Designing a minibinder for a DUF2384 domain-containing protein from Cytophagales

Target sequence: MNTIVSIPAAAATGMQFVQQVRTGLPTAEAQRQVRQLAVELDLTLGDMSGILATAERTFARQLSADKALALNKSQAERLLLLQLLAAHGLAVFEDQGKFNRWLRRPLPVLQQQSPLQLLDTVTGFRVVDQLLGRMEHGVYS

Starting binder: QSFWDAIRRFARRFARRLRRFRRRNRRNGRRAARARRRRRSKFMEAVLRIAQSGGDVSDAELDAELDRIF

This is the structural model for those sequences.
């Protein structure tokens, strides 16, 4: 029997994506992906700056100026985790709007915090992704 | 195109396929739910394969991955 790999996104896909982060993300690409994800997930500037652990005012200036957005390795990793989470969430909810609403819903399992609130740490990404995985397998209600 | 874009495109196509499947199988709720869960469980493995290709993945290649799942 082939084992269906239902693994946390950070564990299974990490090595391929770690190499992508380490080889660098061109600044124009970083800016494009940040803008794309913000639109897809309906993120405010505050949401995105929190996810990337960047001061909001500094981040806003970088996005509005002709300067290219340069992410350090930690920020690039967080952006990748966000992309993977967004993809996973869309697969689970089958609808962008439903996933976006869920991201903002206080959940008892998260001590009345929303999934979006947890994405300011790498550990928070793992917790939210694990929750999506439980929903994927019908263990969570 | 980057692997970021390939993953995004794949997720959108995957979600569309699941929605279509759900609509076609509304009368078989429990059976359809199990089938959807089975297909979703293959999603991240497929994302890994797309990532290994380096992201220069055509729509035809993405559809081939989807056909393998559905």
């Amino acid at each position: 029997m082939n084992t269906i790999v239902s693994i946390p996104a950070a564990a299974a896909t990490g090595m391929q994506f770690v190499q992508q982060v380490r080889t660098g993300l061109p600044t124009a690409e970083a800016q494009r992906q940040v803008r794309q994800l913000a639109v897809e997930l309906d993120l405010t500037l505050g949401d995105m700056s929190g996810i990337l652990a960047t001061a909001e005012r500094t981040f806003a200036r970088q996005l509005s100026a002709d300067k290219a957005l340069a992410l350090n390795k930690s920020q690039a990793e967080r952006l990748l985790l966000l992309q993977l989470l967004a993809a996973h969430g869309l697969a689970v909810f089958e609808d962008q709007g439903k996933f976006n609403r869920w991201l903002r819903r206080p959940l008892p399992v998260l001590q009345q915090q929303s999934p979006l609130q947890l994405l300011d740490t790498v550990t928070g990404f793992r917790v939210v992704d694990q929750l999506l995985g439980r929903m994927e397998h019908g263990v969570y209600s | 195109q980057s692997f970021w874009d390939a993953i995004r495109r794949f997720a959108r196509r995957f979600a569309r396929r699941l929605r279509r499947f759900r609509r076609r199988n509304r009368r078989n709720g429990r059976r359809a739910a199990r089938a959807r869960r089975r297909r979703r469980s293959k999603f991240m493995e497929a994302v890994l394969r797309i990532a290994q290709s380096g992201g220069d993945v055509s729509d035809a290649e993405l559809d081939a991955e989807l056909d393998r799942i559905f």

All structures here are modeled, and every effect on binding is a prediction drawn from them, not a measurement.

Problem: The starting binder is the first parent, the design a variant must beat. What happens with the substitutions A to I at position 11 and F to L at position 43?

Solution: The variant is far less likely to bind, by the model, and cannot be placed reliably. Binder A11 and F43, on the first and second helices, both rest on target A87, with F43 also covering A91. Branched isoleucine may crowd this spot, or leucine may cover it less well.

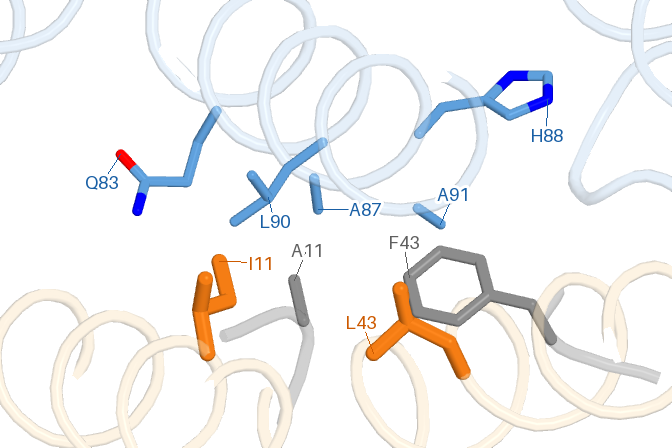
A to I at 11 and F to L at 43 near target A87 and A91, with old side chains gray, new ones orange and target residues blue. The close-ups each come from a single predicted structure, whose polar contacts are dashed; only those that persist from model to model count as bonds in the text.

Problem: What follows from W to R at position 4 and R to G at position 40?

Solution: Affinity is expected to fall sharply, and no dependable complex emerges. Binder W4 lies among target L25, L79 and L80, a greasy patch ill suited to a charge. Glycine at 40 removes the side chain that pairs with target E94 and also tends to weaken helices. Either could be responsible.

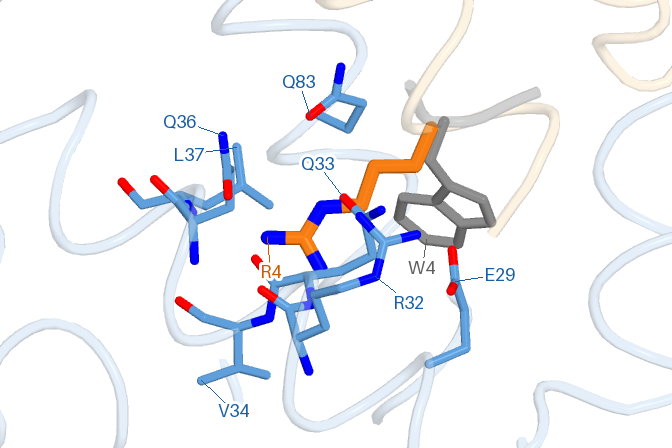
W to R at 4, overlaid on the parent's pose, near target Q33 and Q83.

Problem: How does the binder respond to S to E at position 2 and I to M at position 7?

Solution: It becomes a much poorer predicted binder, with an uncertain position. Binder S2, just ahead of the first helix, hydrogen-bonds to target E29, which would probably repel a glutamate. Flexible methionine may also fit target F17 less well than isoleucine.

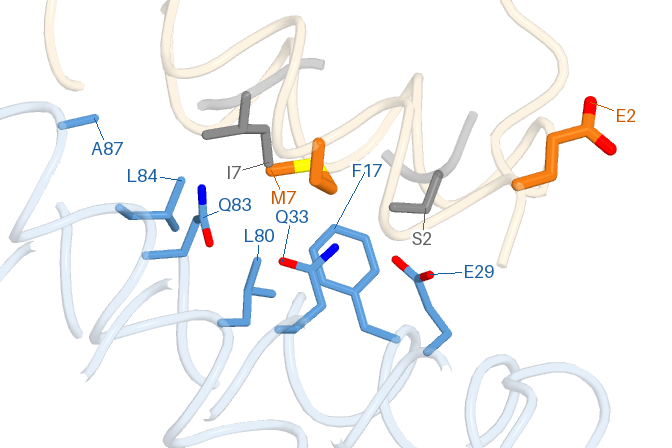
S to E at 2 and I to M at 7 near target E29 and F17.

Problem: Consider F to I at position 3, R to Y at position 36 and A to E at position 51. What results?

Solution: These are predicted to destabilize the complex greatly, leaving no trustworthy arrangement. Binder F3 and A51 both touch target F17, while R36 only grazes target E94. A charge beside the F17 ring is a plausible cause, though it is not tested alone.

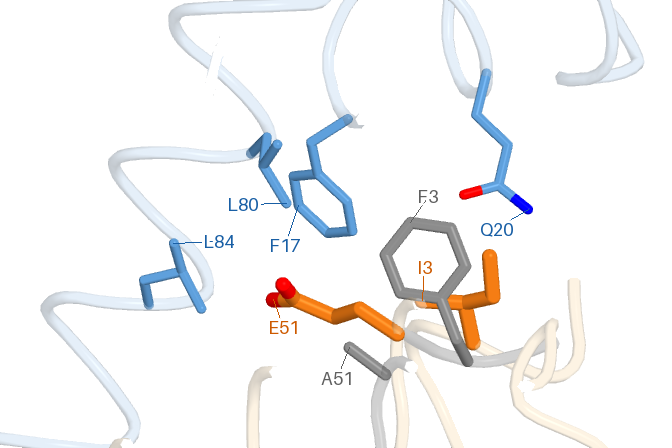
F to I at 3 and A to E at 51 near target F17, Q20 and L80.

Problem: What is the effect of R to L at position 37 and E to K at position 45?

Solution: The pair is expected to reduce affinity. Binder L37 keeps arginine's contact with target H137 and adds E136, while neither residue at 45 holds a contact. Elsewhere, binder R40 gains a hydrogen bond to the backbone of target A91, and the binder backbone at W4 loses one to target Q83. These mixed changes do not clearly explain the decline.

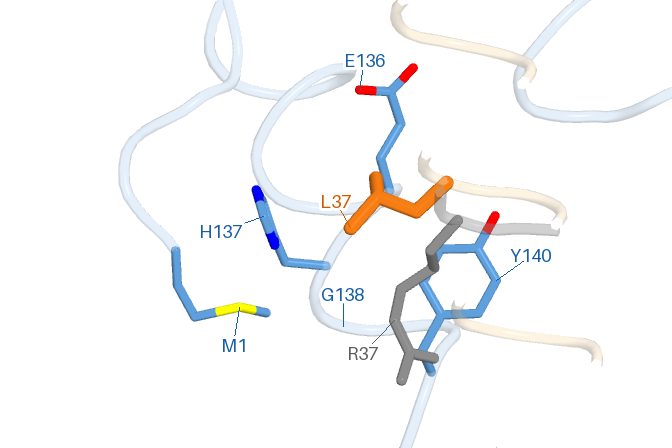
R to L at 37 near target E136 and H137.

Problem: How does a variant fare with I to M at position 7, R to Q at position 22 and R to E at position 40?

Solution: By the model it is far less likely to bind, and its placement is unresolved. Binder R22 and R40 form salt bridges with target E94 from different helices. Neutralizing one and reversing the other probably turns attraction into repulsion, though M7 may contribute.

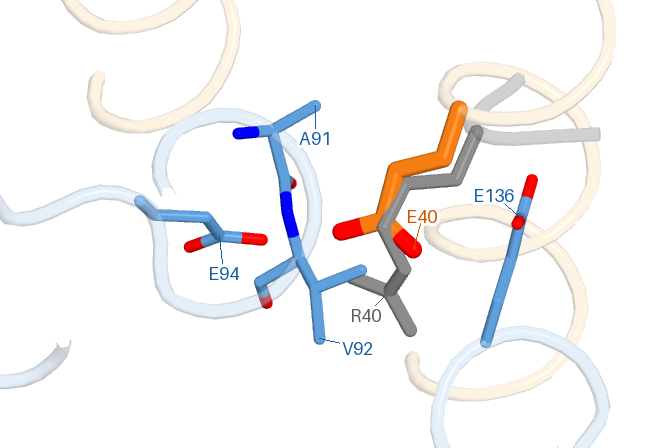
R to E at 40, overlaid on the parent's pose, near target E94 and E136.

Problem: What about R to A at position 36, R to L at position 37 and R to L at position 40?

Solution: A much poorer predicted binder results, without a credible docking. The second helix sheds positive charge near acidic target E94 and E136. The leucine at 37 appeared earlier with a milder decline, so the loss of binder R40 is a reasonable suspect.

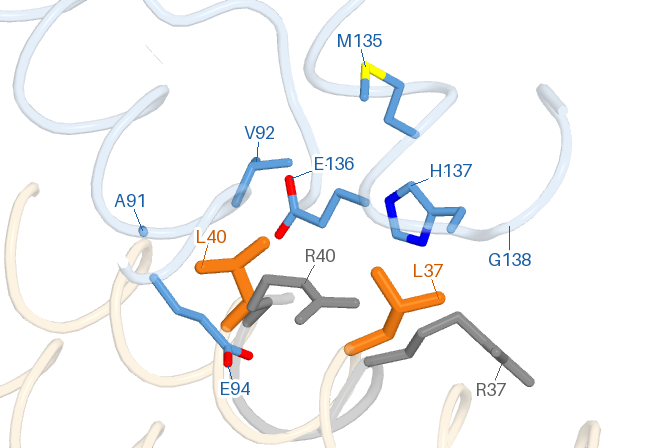
R to L at 37 and 40, overlaid on the parent's pose, near target E94, E136 and H137.

Problem: What comes of W to L at position 4 and F to A at position 10?

Solution: This variant is more likely to bind, by the model, and becomes the parent. Binder L4 retains target Q33, L80 and Q83 but gives up L25 and L79. Position 10 has no lasting contact either way. Binder S2 gains a hydrogen bond to target Q33, and binder I7 and R8 settle against Q83, although binder R12 leaves target L90. Less bulk may let the first helix seat differently.

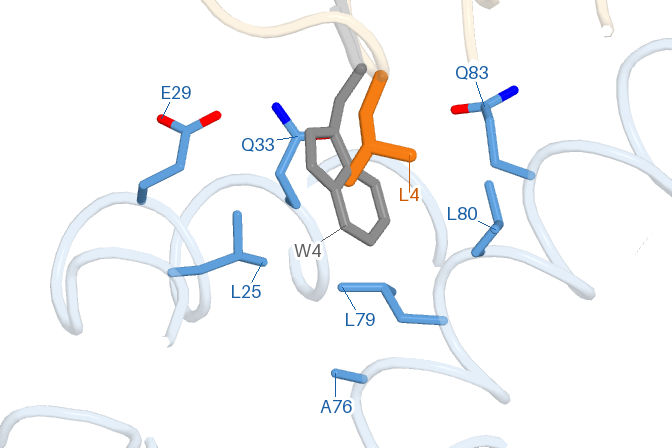
W to L at 4 among target L25, Q33, L79, L80 and Q83.

Problem: What do R to L at position 22 and M to E at position 44 do?

Solution: They are expected to reduce affinity severely, and the model finds no convincing fit. Leucine cannot form the salt bridge that binder R22 makes with target E94. Binder M44 lies against target H88, where a shorter, charged glutamate may be costly to bury.

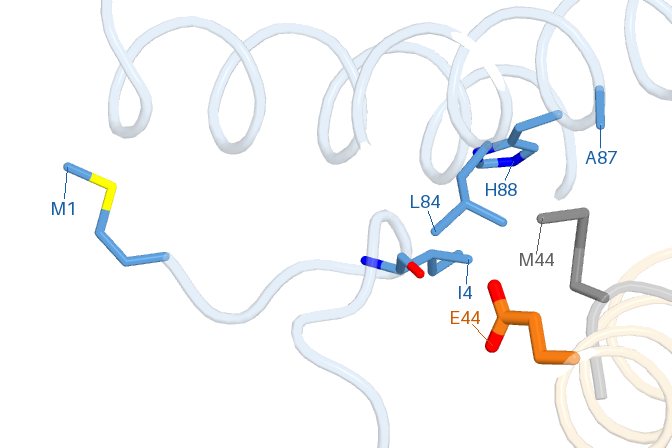
M to E at 44 near target L84 and H88.

Problem: Take F to W at position 3 and A to E at position 15. What is the outcome?

Solution: Binding becomes far less likely, by the model, with no well-defined complex. Binder A15 sits against target L90 and E94, so glutamate would bring both bulk and like charge. Tryptophan might also crowd target Q20 and L80, which binder F3 touches.

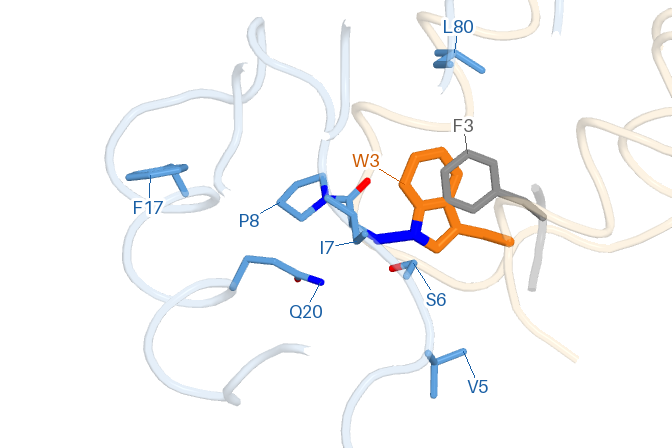
F to W at 3 near target F17, Q20 and L80.

Problem: How do R to K at position 22 and R to E at position 37 affect the complex?

Solution: They are predicted to destabilize it greatly. The binder moves, its K22 only brushes target E94, and its R40 loses the salt bridge there too. Binder E37 just grazes target E136, where arginine lay against E136 and H137. Repulsion between glutamates may drive the movement, or lysine may lack the reach of arginine.

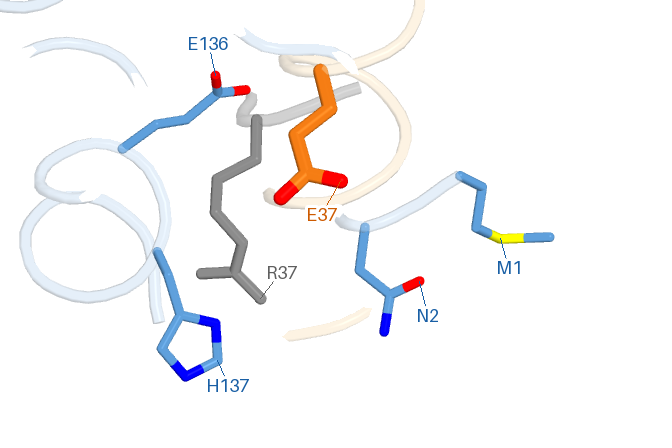
R to E at 37 near target E136 and H137.

Problem: What happens with F to L at position 14, L to F at position 48 and A to K at position 51?

Solution: The variant is a far poorer predicted binder and cannot be positioned with confidence. Binder F14 covers target A91, which leucine may do less well. Binder L48 and A51 have little or no contact in this parent, so the contacts say little about their replacements.

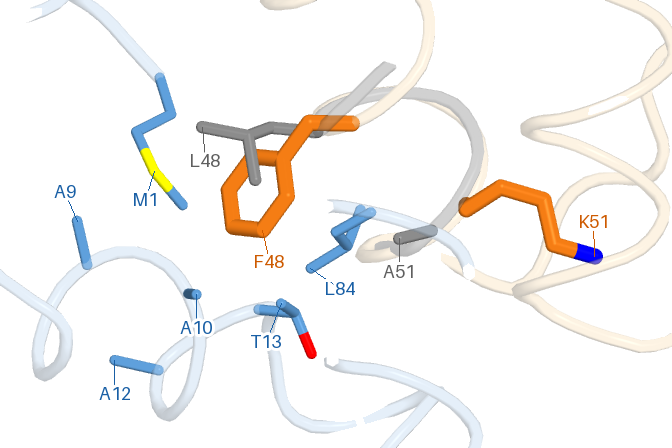
L to F at 48 and A to K at 51, overlaid on the parent's pose, near target A9, T13 and L84.

Problem: What follows from R to M at position 8, A to S at position 15 and F to K at position 43?

Solution: Expected affinity drops steeply, and no reliable structure forms. Binder R8 hydrogen-bonds to target Q33, Q36 and Q83 and pairs with E40, a network methionine cannot reproduce. The other substitutions bring polar groups to nonpolar target L90 and A91, so any could matter.

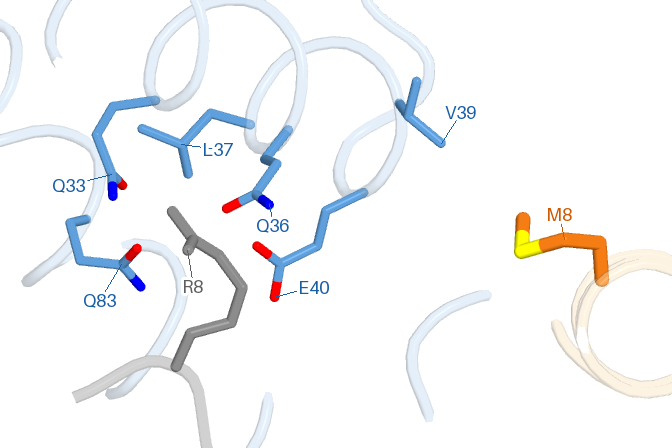
R to M at 8, overlaid on the parent's pose, near target Q33, Q36, E40 and Q83.

Problem: How does the design fare with A to S at position 11 and F to Y at position 43?

Solution: It is much less likely to bind, by the model. Binder S11 still rests on target A87, but Y43 loses phenylalanine's contact with A91 and only skims A87. Each substitution adds a hydroxyl, suggesting that this nonpolar surface poorly repays the cost of stripping water from one.

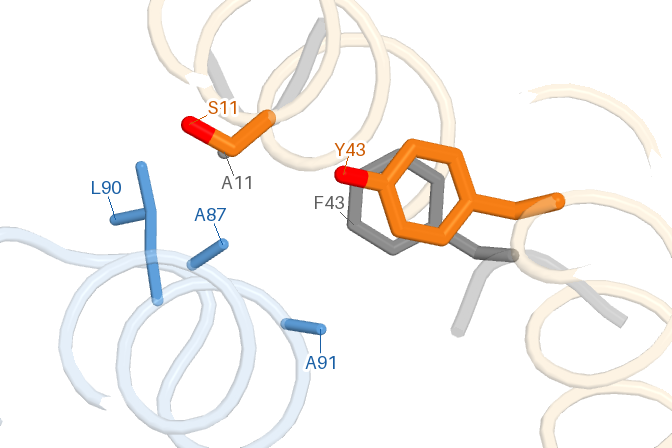
A to S at 11 and F to Y at 43 near target A87, L90 and A91.

Problem: What results from F to V at position 3, L to F at position 4 and S to N at position 53?

Solution: The combination is expected to enhance affinity and is the new parent. Binder F4 regains target L25 and L79 while keeping Q33, L80 and Q83. Binder V3 only grazes target Q20 and L80, and N53 loses serine's faint touch on Q16. Binder R12 gains a salt bridge to target E40, while R40 loses its bridge to target E94. Better filling of the leucine patch may outweigh the losses.

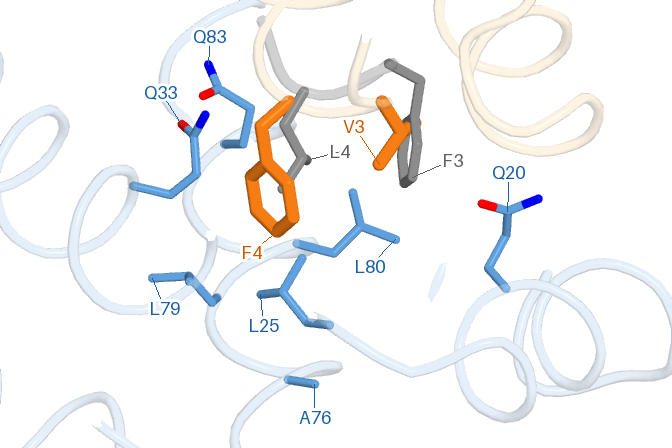
F to V at 3 and L to F at 4 near target L25, L79 and L80.

Problem: What is the effect of R to Y at position 37, M to P at position 44 and V to A at position 47?

Solution: The model predicts a greatly destabilized complex. Binder Y37 gains a hydrogen bond to target E136, but P44 scarcely reaches target H88, and position 47 remains marginal. The binder repositions, and its A15 leaves target L90. Proline probably distorts the second helix, outweighing the new bond.

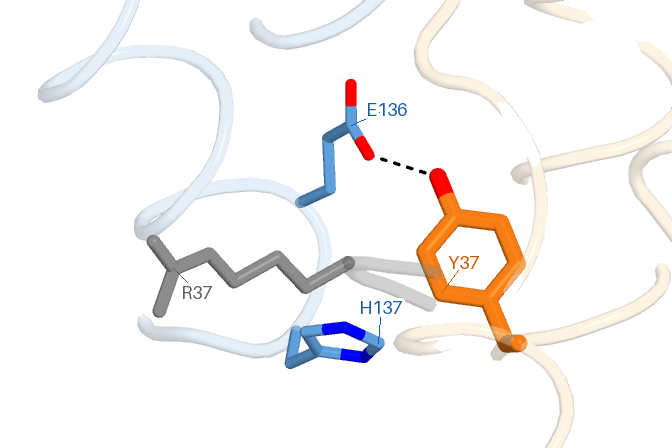
R to Y at 37 near target E136 and H137, with the parent overlaid on the new pose.

Problem: What about S to A at position 2, R to T at position 8 and R to A at position 37?

Solution: This is a much poorer predicted binder. Binder A2 loses the hydrogen bond to target E29, and short T8 gives up arginine's bonds to target Q33, Q36, E40 and Q83. New contacts of binder A37 with target E136 and binder A51 with target F17 apparently cannot replace those polar links.

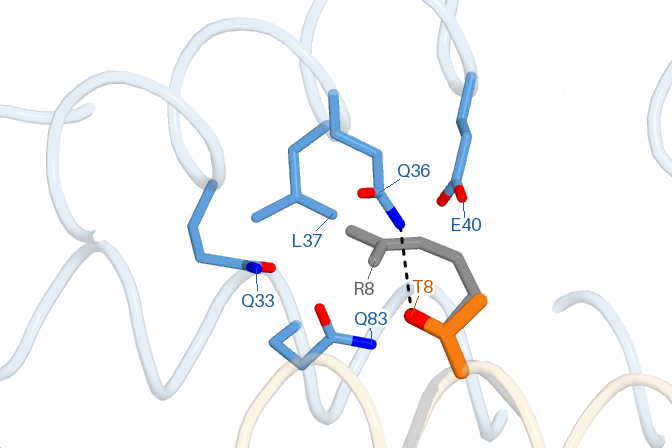
R to T at 8 near target Q33, Q36, E40 and Q83.

Problem: What do S to R at position 41, A to L at position 46 and Q to A at position 52 bring?

Solution: They are predicted to stabilize the complex, and all pass into the parent. Binder R41 brushes target M1 and N2, position 46 still has no persistent contact, and A52 touches target Q16 as glutamine did. The contacts hardly explain the gain, though replacing serine and glutamine with strong helix formers may help.

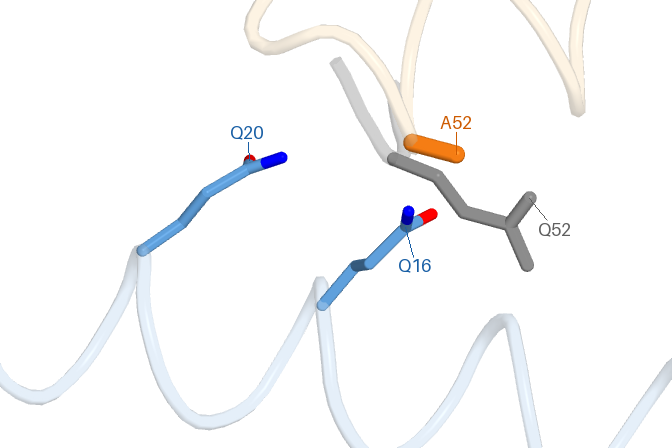
Q to A at 52 near target Q16 and Q20.

Problem: How does a variant fare with R to K at position 39 and A to V at position 51?

Solution: It is a better predicted binder and replaces the parent. Position 39 stays positive and makes no regular contact. Binder V51 lightly touches target Q16, F17, Q20 and L84, without the backbone hydrogen bond to Q20 that A51 had. Valine may suit this partly nonpolar spot, but such light contacts leave the cause uncertain.

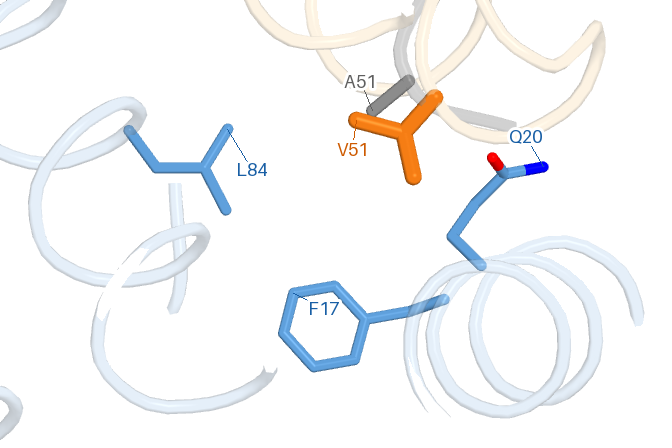
A to V at 51 near target F17, Q20 and L84.

This last variant is the best overall, far more likely to bind than the start by the model, with a confidently predicted interface. Its substitutions leave it with V3, F4, A10, K39, R41, L46, V51, A52 and N53.

Final binder: QSVFDAIRRAARRFARRLRRFRRRNRRNGRRAARARRRKRRKFMELVLRIVANGGDVSDAELDAELDRIF

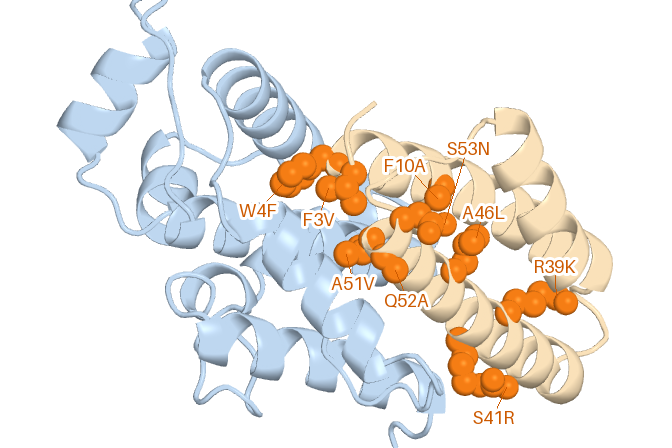
The final complex, with the target pale blue, the binder pale orange and side chains that differ from the start as orange spheres.

What does this target want? Since substitutions always came in groups, each preference is an inference. The predictions favor a hydrophobic residue at binder position 4, phenylalanine in the best design, against target L25, L79 and L80. Around it they favor polar partners: binder S2 for target E29 and Q33, binder D5 for target R32, and especially binder R8 for target E40 and the nearby glutamines.

Along target A87, H88, L90 and A91, the predictions favor nonpolar coverage, with small alanines at binder positions 11 and 15, phenylalanines at 14 and 43, and methionine at 44. Near target E94 and E136, they favor arginines at binder positions 19, 22, 37 and 40. They disfavor acidic residues facing target glutamates, charges or hydroxyls on the nonpolar surfaces, and proline within the second helix.